# Designing a minibinder for UreE

The target is urease accessory protein UreE from a Verrucomicrobiota bacterium.

Target sequence: MRRFTKLTGRDETAGIPILVLPFELRRKSRQVVRLETGEEAGLLLAPGTVLHSGDIVESDDGSRIRIEAAKEELMAVTASDSFLISRAAYHLGNRHTAVQIEPDRLLLAFDPVLREMLIGLGVTVVATCEPFTPEPGAYGGGHKHGHDETFAEDQALAQRAFHEHEGPNDSCSRSRIE

Starting binder sequence: SEEERIRRLKRNIKKYERLVARAEELIEIMKNNPKGSEKFVKAQIKLEGTIQAMEFTLKEISLLL

All structures and binding effects here are computed predictions that would need confirming by experiment.

## Variant 1

Problem: What happens with E4K and R11H in the binder's first helix and E48D in its second?

Solution: The predicted effect is strongly negative, so the starting design remains the current lead. Originally, binder E4, R11 and E48 form salt bridges with target R95, D111 and R30, respectively, and R11 hydrogen-bonds to target H145. The variant cannot be placed reliably. Reversing a charge, largely removing another and shortening an acidic side chain could each contribute.

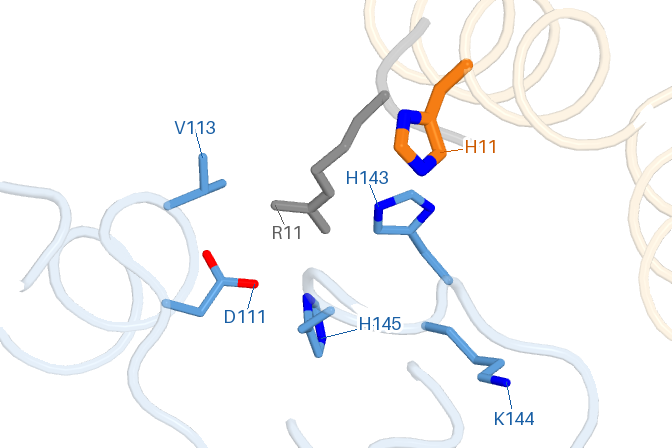
R11H near target D111 and H145, with the old side chain gray, the new one orange and target residues blue. Each close-up shows one of several predicted models, with close polar atoms joined by dashes; the text follows the consensus of the predictions, so the two can differ.

## Variant 2

Problem: How does the binder fare with R22W in helix 1 and K42H in helix 2?

Solution: It scores far below the current lead and is dropped. Binder R22 has no stable target contact, whereas K42 rests against target M1 and V32 and pairs with target E40. No dependable binding mode remains. Shorter, mostly neutral histidine probably cannot replace that lysine, although the tryptophan may also matter.

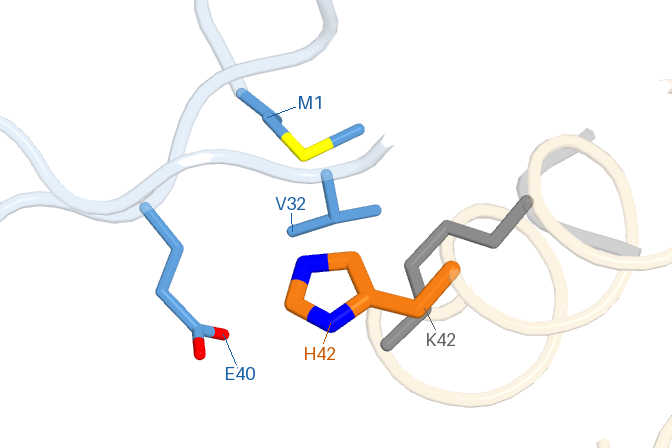
K42H beside target M1, V32 and E40.

## Variant 3

Problem: What does R22K alone do in helix 1?

Solution: It is predicted to be harmless, but brings no clear gain and is not kept. Neither side chain steadily engages the target, which may explain the tolerance. The binder shifts, its E60 meeting target H143 while its R8 leaves target V113.

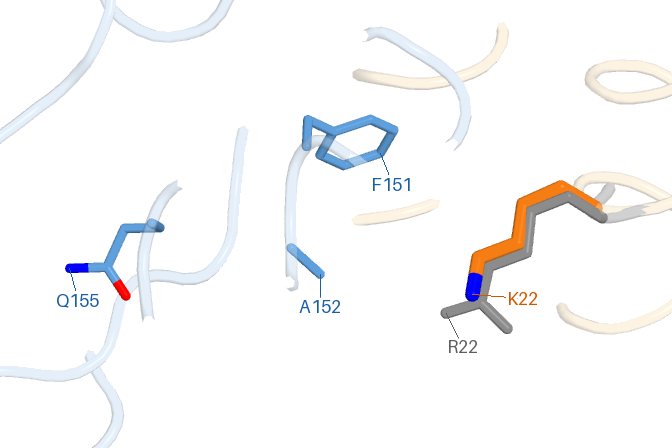
R22K with target F151, A152 and Q155.

## Variant 4

Problem: What follows from R7Q in helix 1 with E48K and A53W in helix 2?

Solution: The combination is predicted to be very harmful and is discarded. In the current lead, binder R7 and E48 form salt bridges with target E116 and R30, while binder A53 has no regular partner. The variant's placement is uncertain. Glutamine removes a charge, lysine could repel target R30, and tryptophan might crowd the interface.

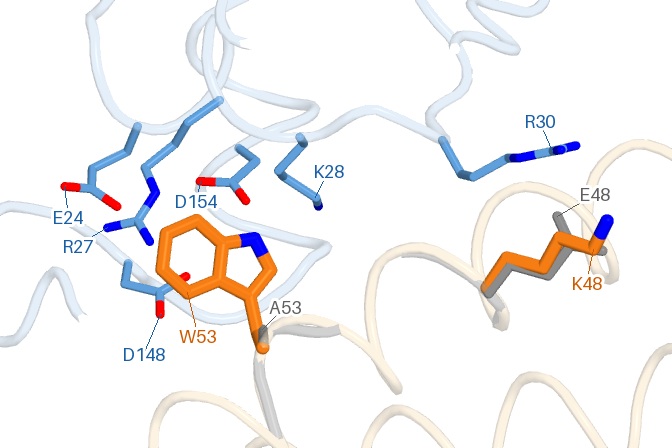
A53W and E48K, overlaid on the earlier pose, near target R27, K28 and R30.

## Variant 5

Problem: How does L63H, near the end of helix 2, compare?

Solution: It scores above the current lead and replaces it. Both leucine and histidine lie against target H96, though the binder repositions. A polar ring may suit that neighbor, but the contacts do not explain the gain.

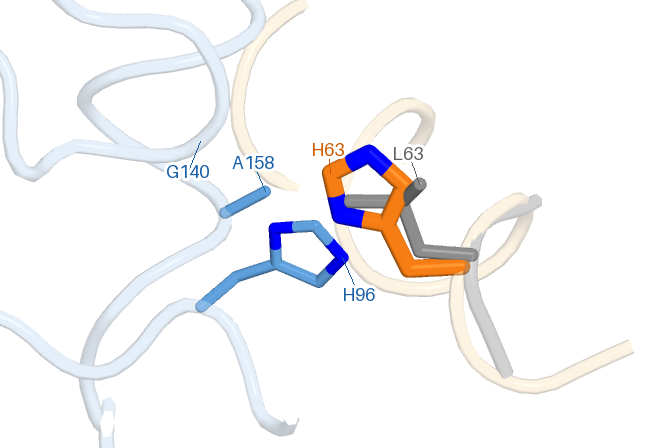
L63H near target H96, with the old binder overlaid on the new pose.

## Variant 6

Problem: What is the effect of R11A in helix 1 and I45V in helix 2?

Solution: The predicted effect is sharply negative, and neither is retained. Beforehand, binder R11 pairs with target D111, and binder I45 nestles against target Q31, V32 and L44. Afterward, no convincing complex emerges. Alanine cannot form the salt bridge and valine offers less nonpolar surface, so either could be responsible.

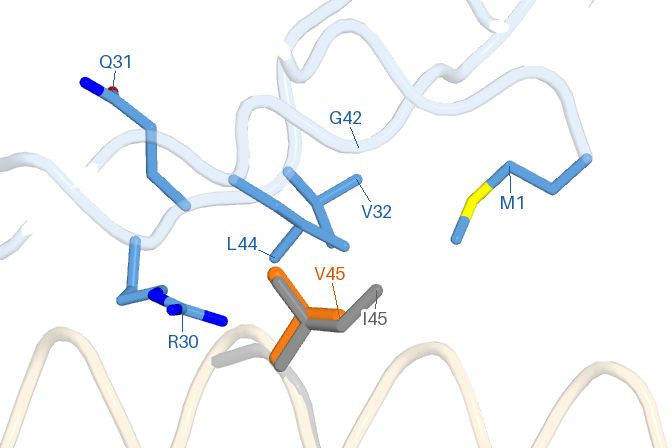
I45V, overlaid on the earlier pose, with target Q31, V32 and L44.

## Variant 7

Problem: Where do R22E and E25R in helix 1, plus F56W in helix 2, leave the design?

Solution: Together they are predicted to be helpful, and all enter the current lead. Binder F56 contacts target R27; W56 also reaches target K28, perhaps because its broader ring covers more of these long side chains. Binder position 22 gains contact with target H165, while position 25 still lacks a steady partner. The pose shifts, restoring binder K42's contact with target V32. No single substitution can be credited.

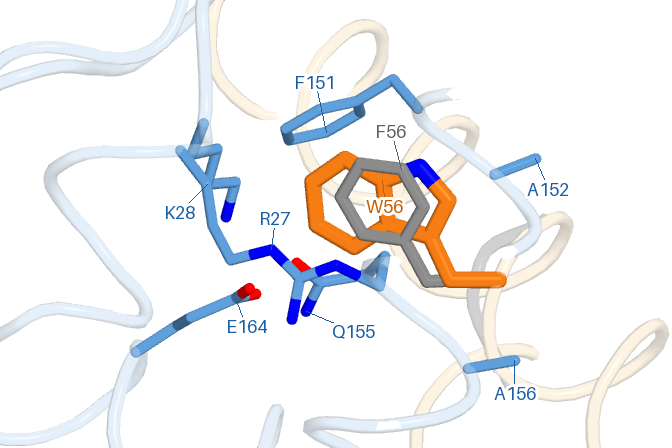
F56W beside target R27 and K28.

## Variant 8

Problem: What does K46M in helix 2 do?

Solution: It scores below the current lead, so lysine stays. Both residues touch target V32, but the binder moves: its Q52 loses a hydrogen bond to the backbone of target S29, and its W56 separates from target K28. Lysine may help hold the helix in position.

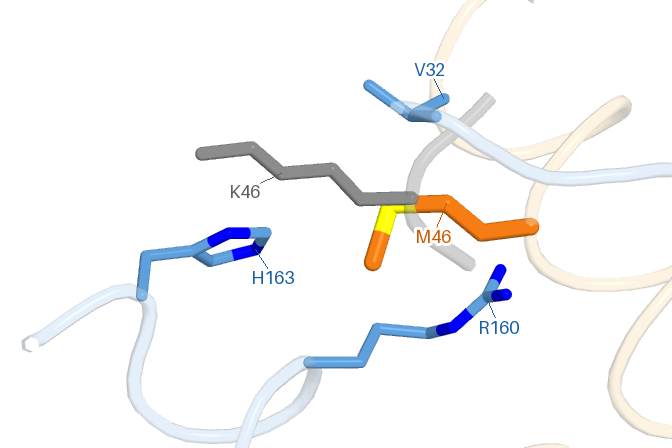
K46M with target V32, R160 and H163.

## Variant 9

Problem: How do E4M and K14W in helix 1 combine with K59I in helix 2?

Solution: Their predicted effect is negative, and they are set aside. Binder M4 preserves E4's packing against target R95 and V113, but loses the R95 salt bridge and contact with target M117, plausibly explaining the decline. Binder position 14 stays unengaged, while position 59 grazes target H147 instead of E153. As the pose shifts, binder K42 also leaves target V32.

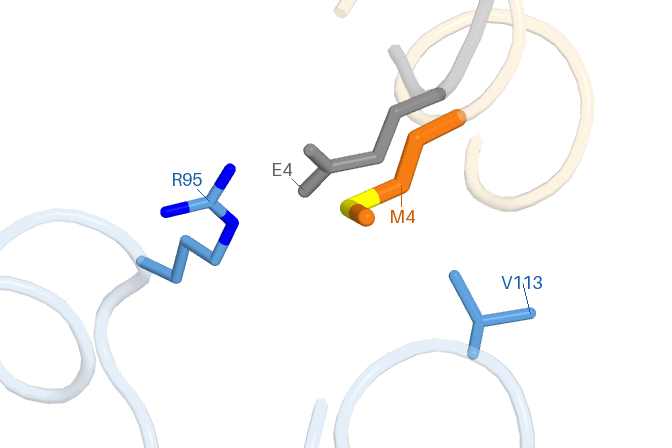
E4M near target R95 and V113, with the old binder overlaid on the new pose.

## Variant 10

Problem: What happens with E48W alone in helix 2?

Solution: This substitution is predicted to be very harmful and is rejected. Binder E48 lies along target R30 and forms a salt bridge with it; with tryptophan, the binder has no trustworthy placement. Lost charge, added bulk or both may be the cause, consistent with the poor showing of the variants containing E48D and E48K.

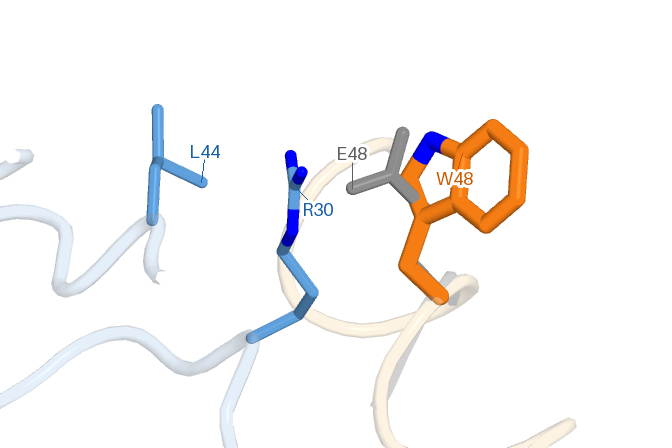
E48W, overlaid on the earlier pose, near target R30 and L44.

## Variant 11

Problem: How does I51F in helix 2 fare?

Solution: The predicted effect is roughly neutral, leaving the current lead unchanged. The pose moves, but neither residue holds a consistent target contact. There appears to be room for a larger hydrophobic side chain, without benefit.

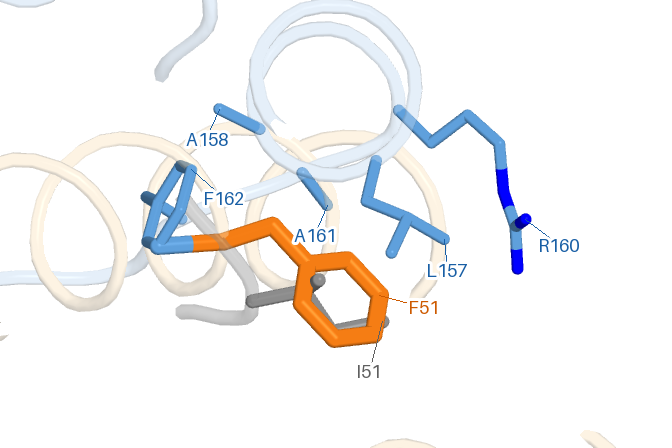
I51F with target L157, A161 and F162.

## Variant 12

Problem: What results from R11K in helix 1 with G49S and W56F in helix 2?

Solution: The variant scores far below the current lead, which stands. Before substitution, binder R11 pairs with target D111, binder G49 skims target K28 and R30, and binder W56 covers target R27 and K28. Afterward, the binding mode is unresolved. Lysine keeps the charge but changes its geometry, serine may crowd a close approach, and phenylalanine offers less surface. Their effects cannot be separated.

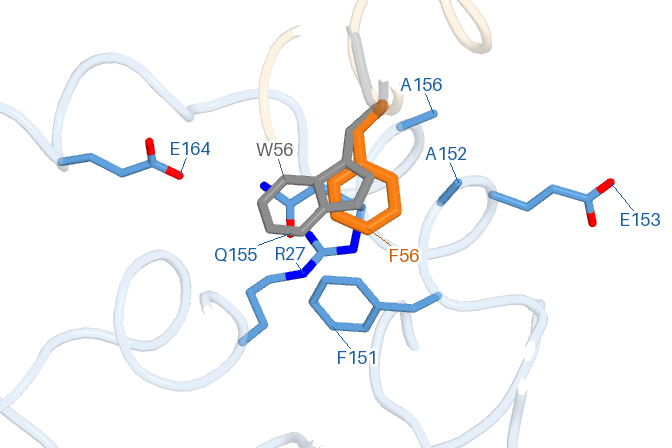
W56F, overlaid on the earlier pose, with target R27, F151 and A152.

## Variant 13

Problem: What do T50A and A53V, both in helix 2, do?

Solution: They score about level with the current lead and are not adopted. Binder position 50 gives up a glancing contact with target K28, while position 53 goes from brushing target E164 to resting against K28. In the shifted pose, binder H63 hydrogen-bonds to the backbone of target N94. These changes may be minor or may offset each other.

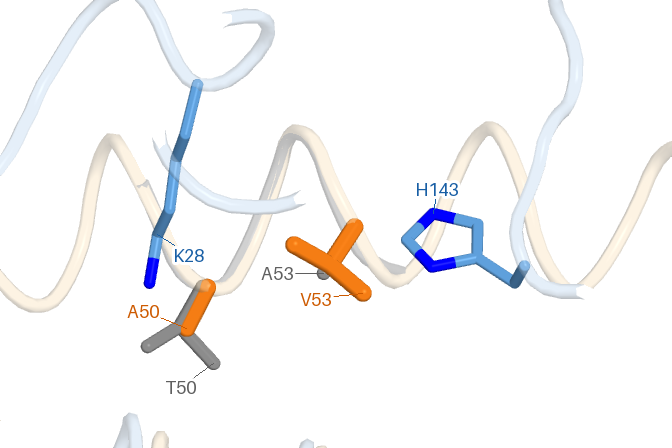
T50A and A53V with target K28 and H143, the old binder overlaid on the new pose.

## Variant 14

Problem: How does the design respond to R18Y in helix 1 and I45Q in helix 2?

Solution: The pair is predicted to be very harmful and is dropped. Binder R18 has no persistent partner in the current lead, whereas I45 sits against target Q31, V32 and L44. The variant lacks a reliable pose. A polar amide probably suits this largely nonpolar patch poorly, although neither I45Q nor I45V is tested alone.

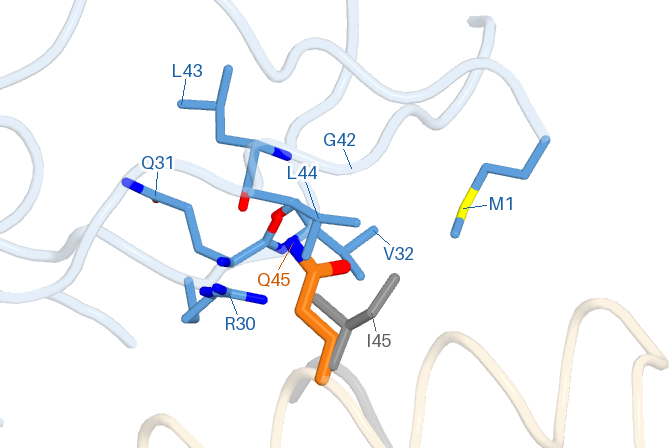
I45Q, overlaid on the earlier pose, with target Q31, V32 and L44.

## Variant 15

Problem: What is the effect of R8M in helix 1 and A53D in helix 2?

Solution: The predicted effect is positive, and this variant becomes the current lead. Binder R8 touches target R95 and V113, bringing positive charges close together; in the shifted pose, M8 lies against target V113 and L114. Binder position 53 trades a faint contact with target E164 for packing and a salt bridge with target K28. Relieved repulsion and the new charge pair could both contribute.

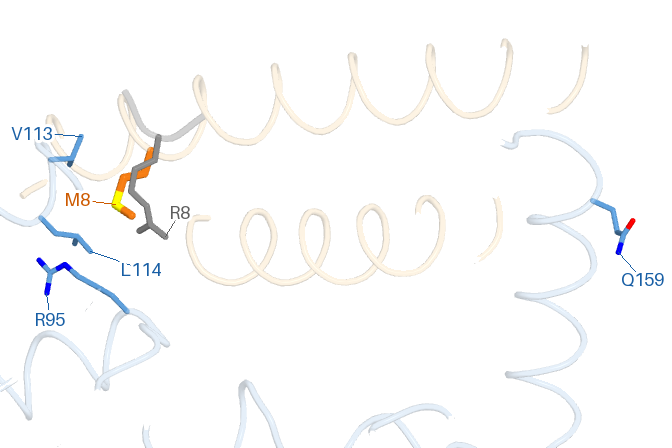
R8M beside target R95, V113 and L114.

## The resulting design

Variant 15 is the best overall and scores far above the start. It carries R8M, R22E, E25R, A53D, F56W and L63H, and its interface is predicted with confidence.

Final sequence: SEEERIRMLKRNIKKYERLVAEAERLIEIMKNNPKGSEKFVKAQIKLEGTIQDMEWTLKEISHLL

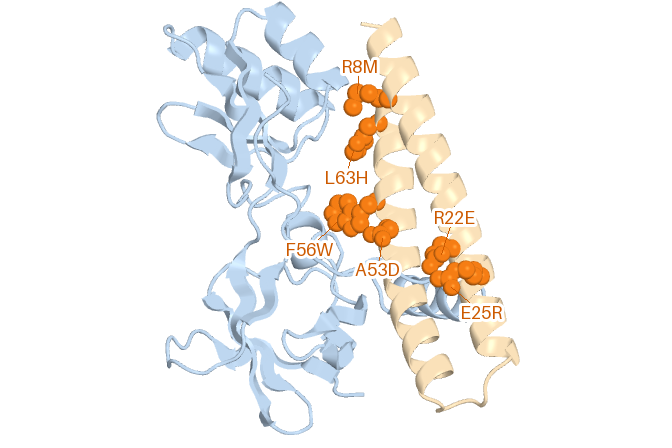
The final complex, with the target pale blue, the binder pale orange and side chains that differ from the start as orange spheres.

## What UreE wants from a binder

The predictions favor complementary charges around nonpolar contacts. On helix 1, binder E4, R7 and R11 pair with target R95, E116 and D111, respectively, while hydrophobic binder M8 meets target V113 and L114.

On helix 2, basic binder K42 and K46 pair with target E40 and E164, and acidic binder E48 and D53 with target R30 and K28. Binder I45 supplies nonpolar bulk against target V32 and L44, and polar binder Q52 hydrogen-bonds to target S29. Rings suit the far end, where binder W56 now contacts target R27 and Y139, and binder H63 meets target H96. Binder L26, M30, Q44 and L47 gather around target F162, though no variant tests them.

Single substitutions support E48, K46 and H63 most directly, and the predictions disfavor tryptophan at binder position 48 and methionine at 46. More tentatively, the combined variants argue against removing the charge at 4 or 42, replacing arginine at 11, or making position 45 smaller or polar.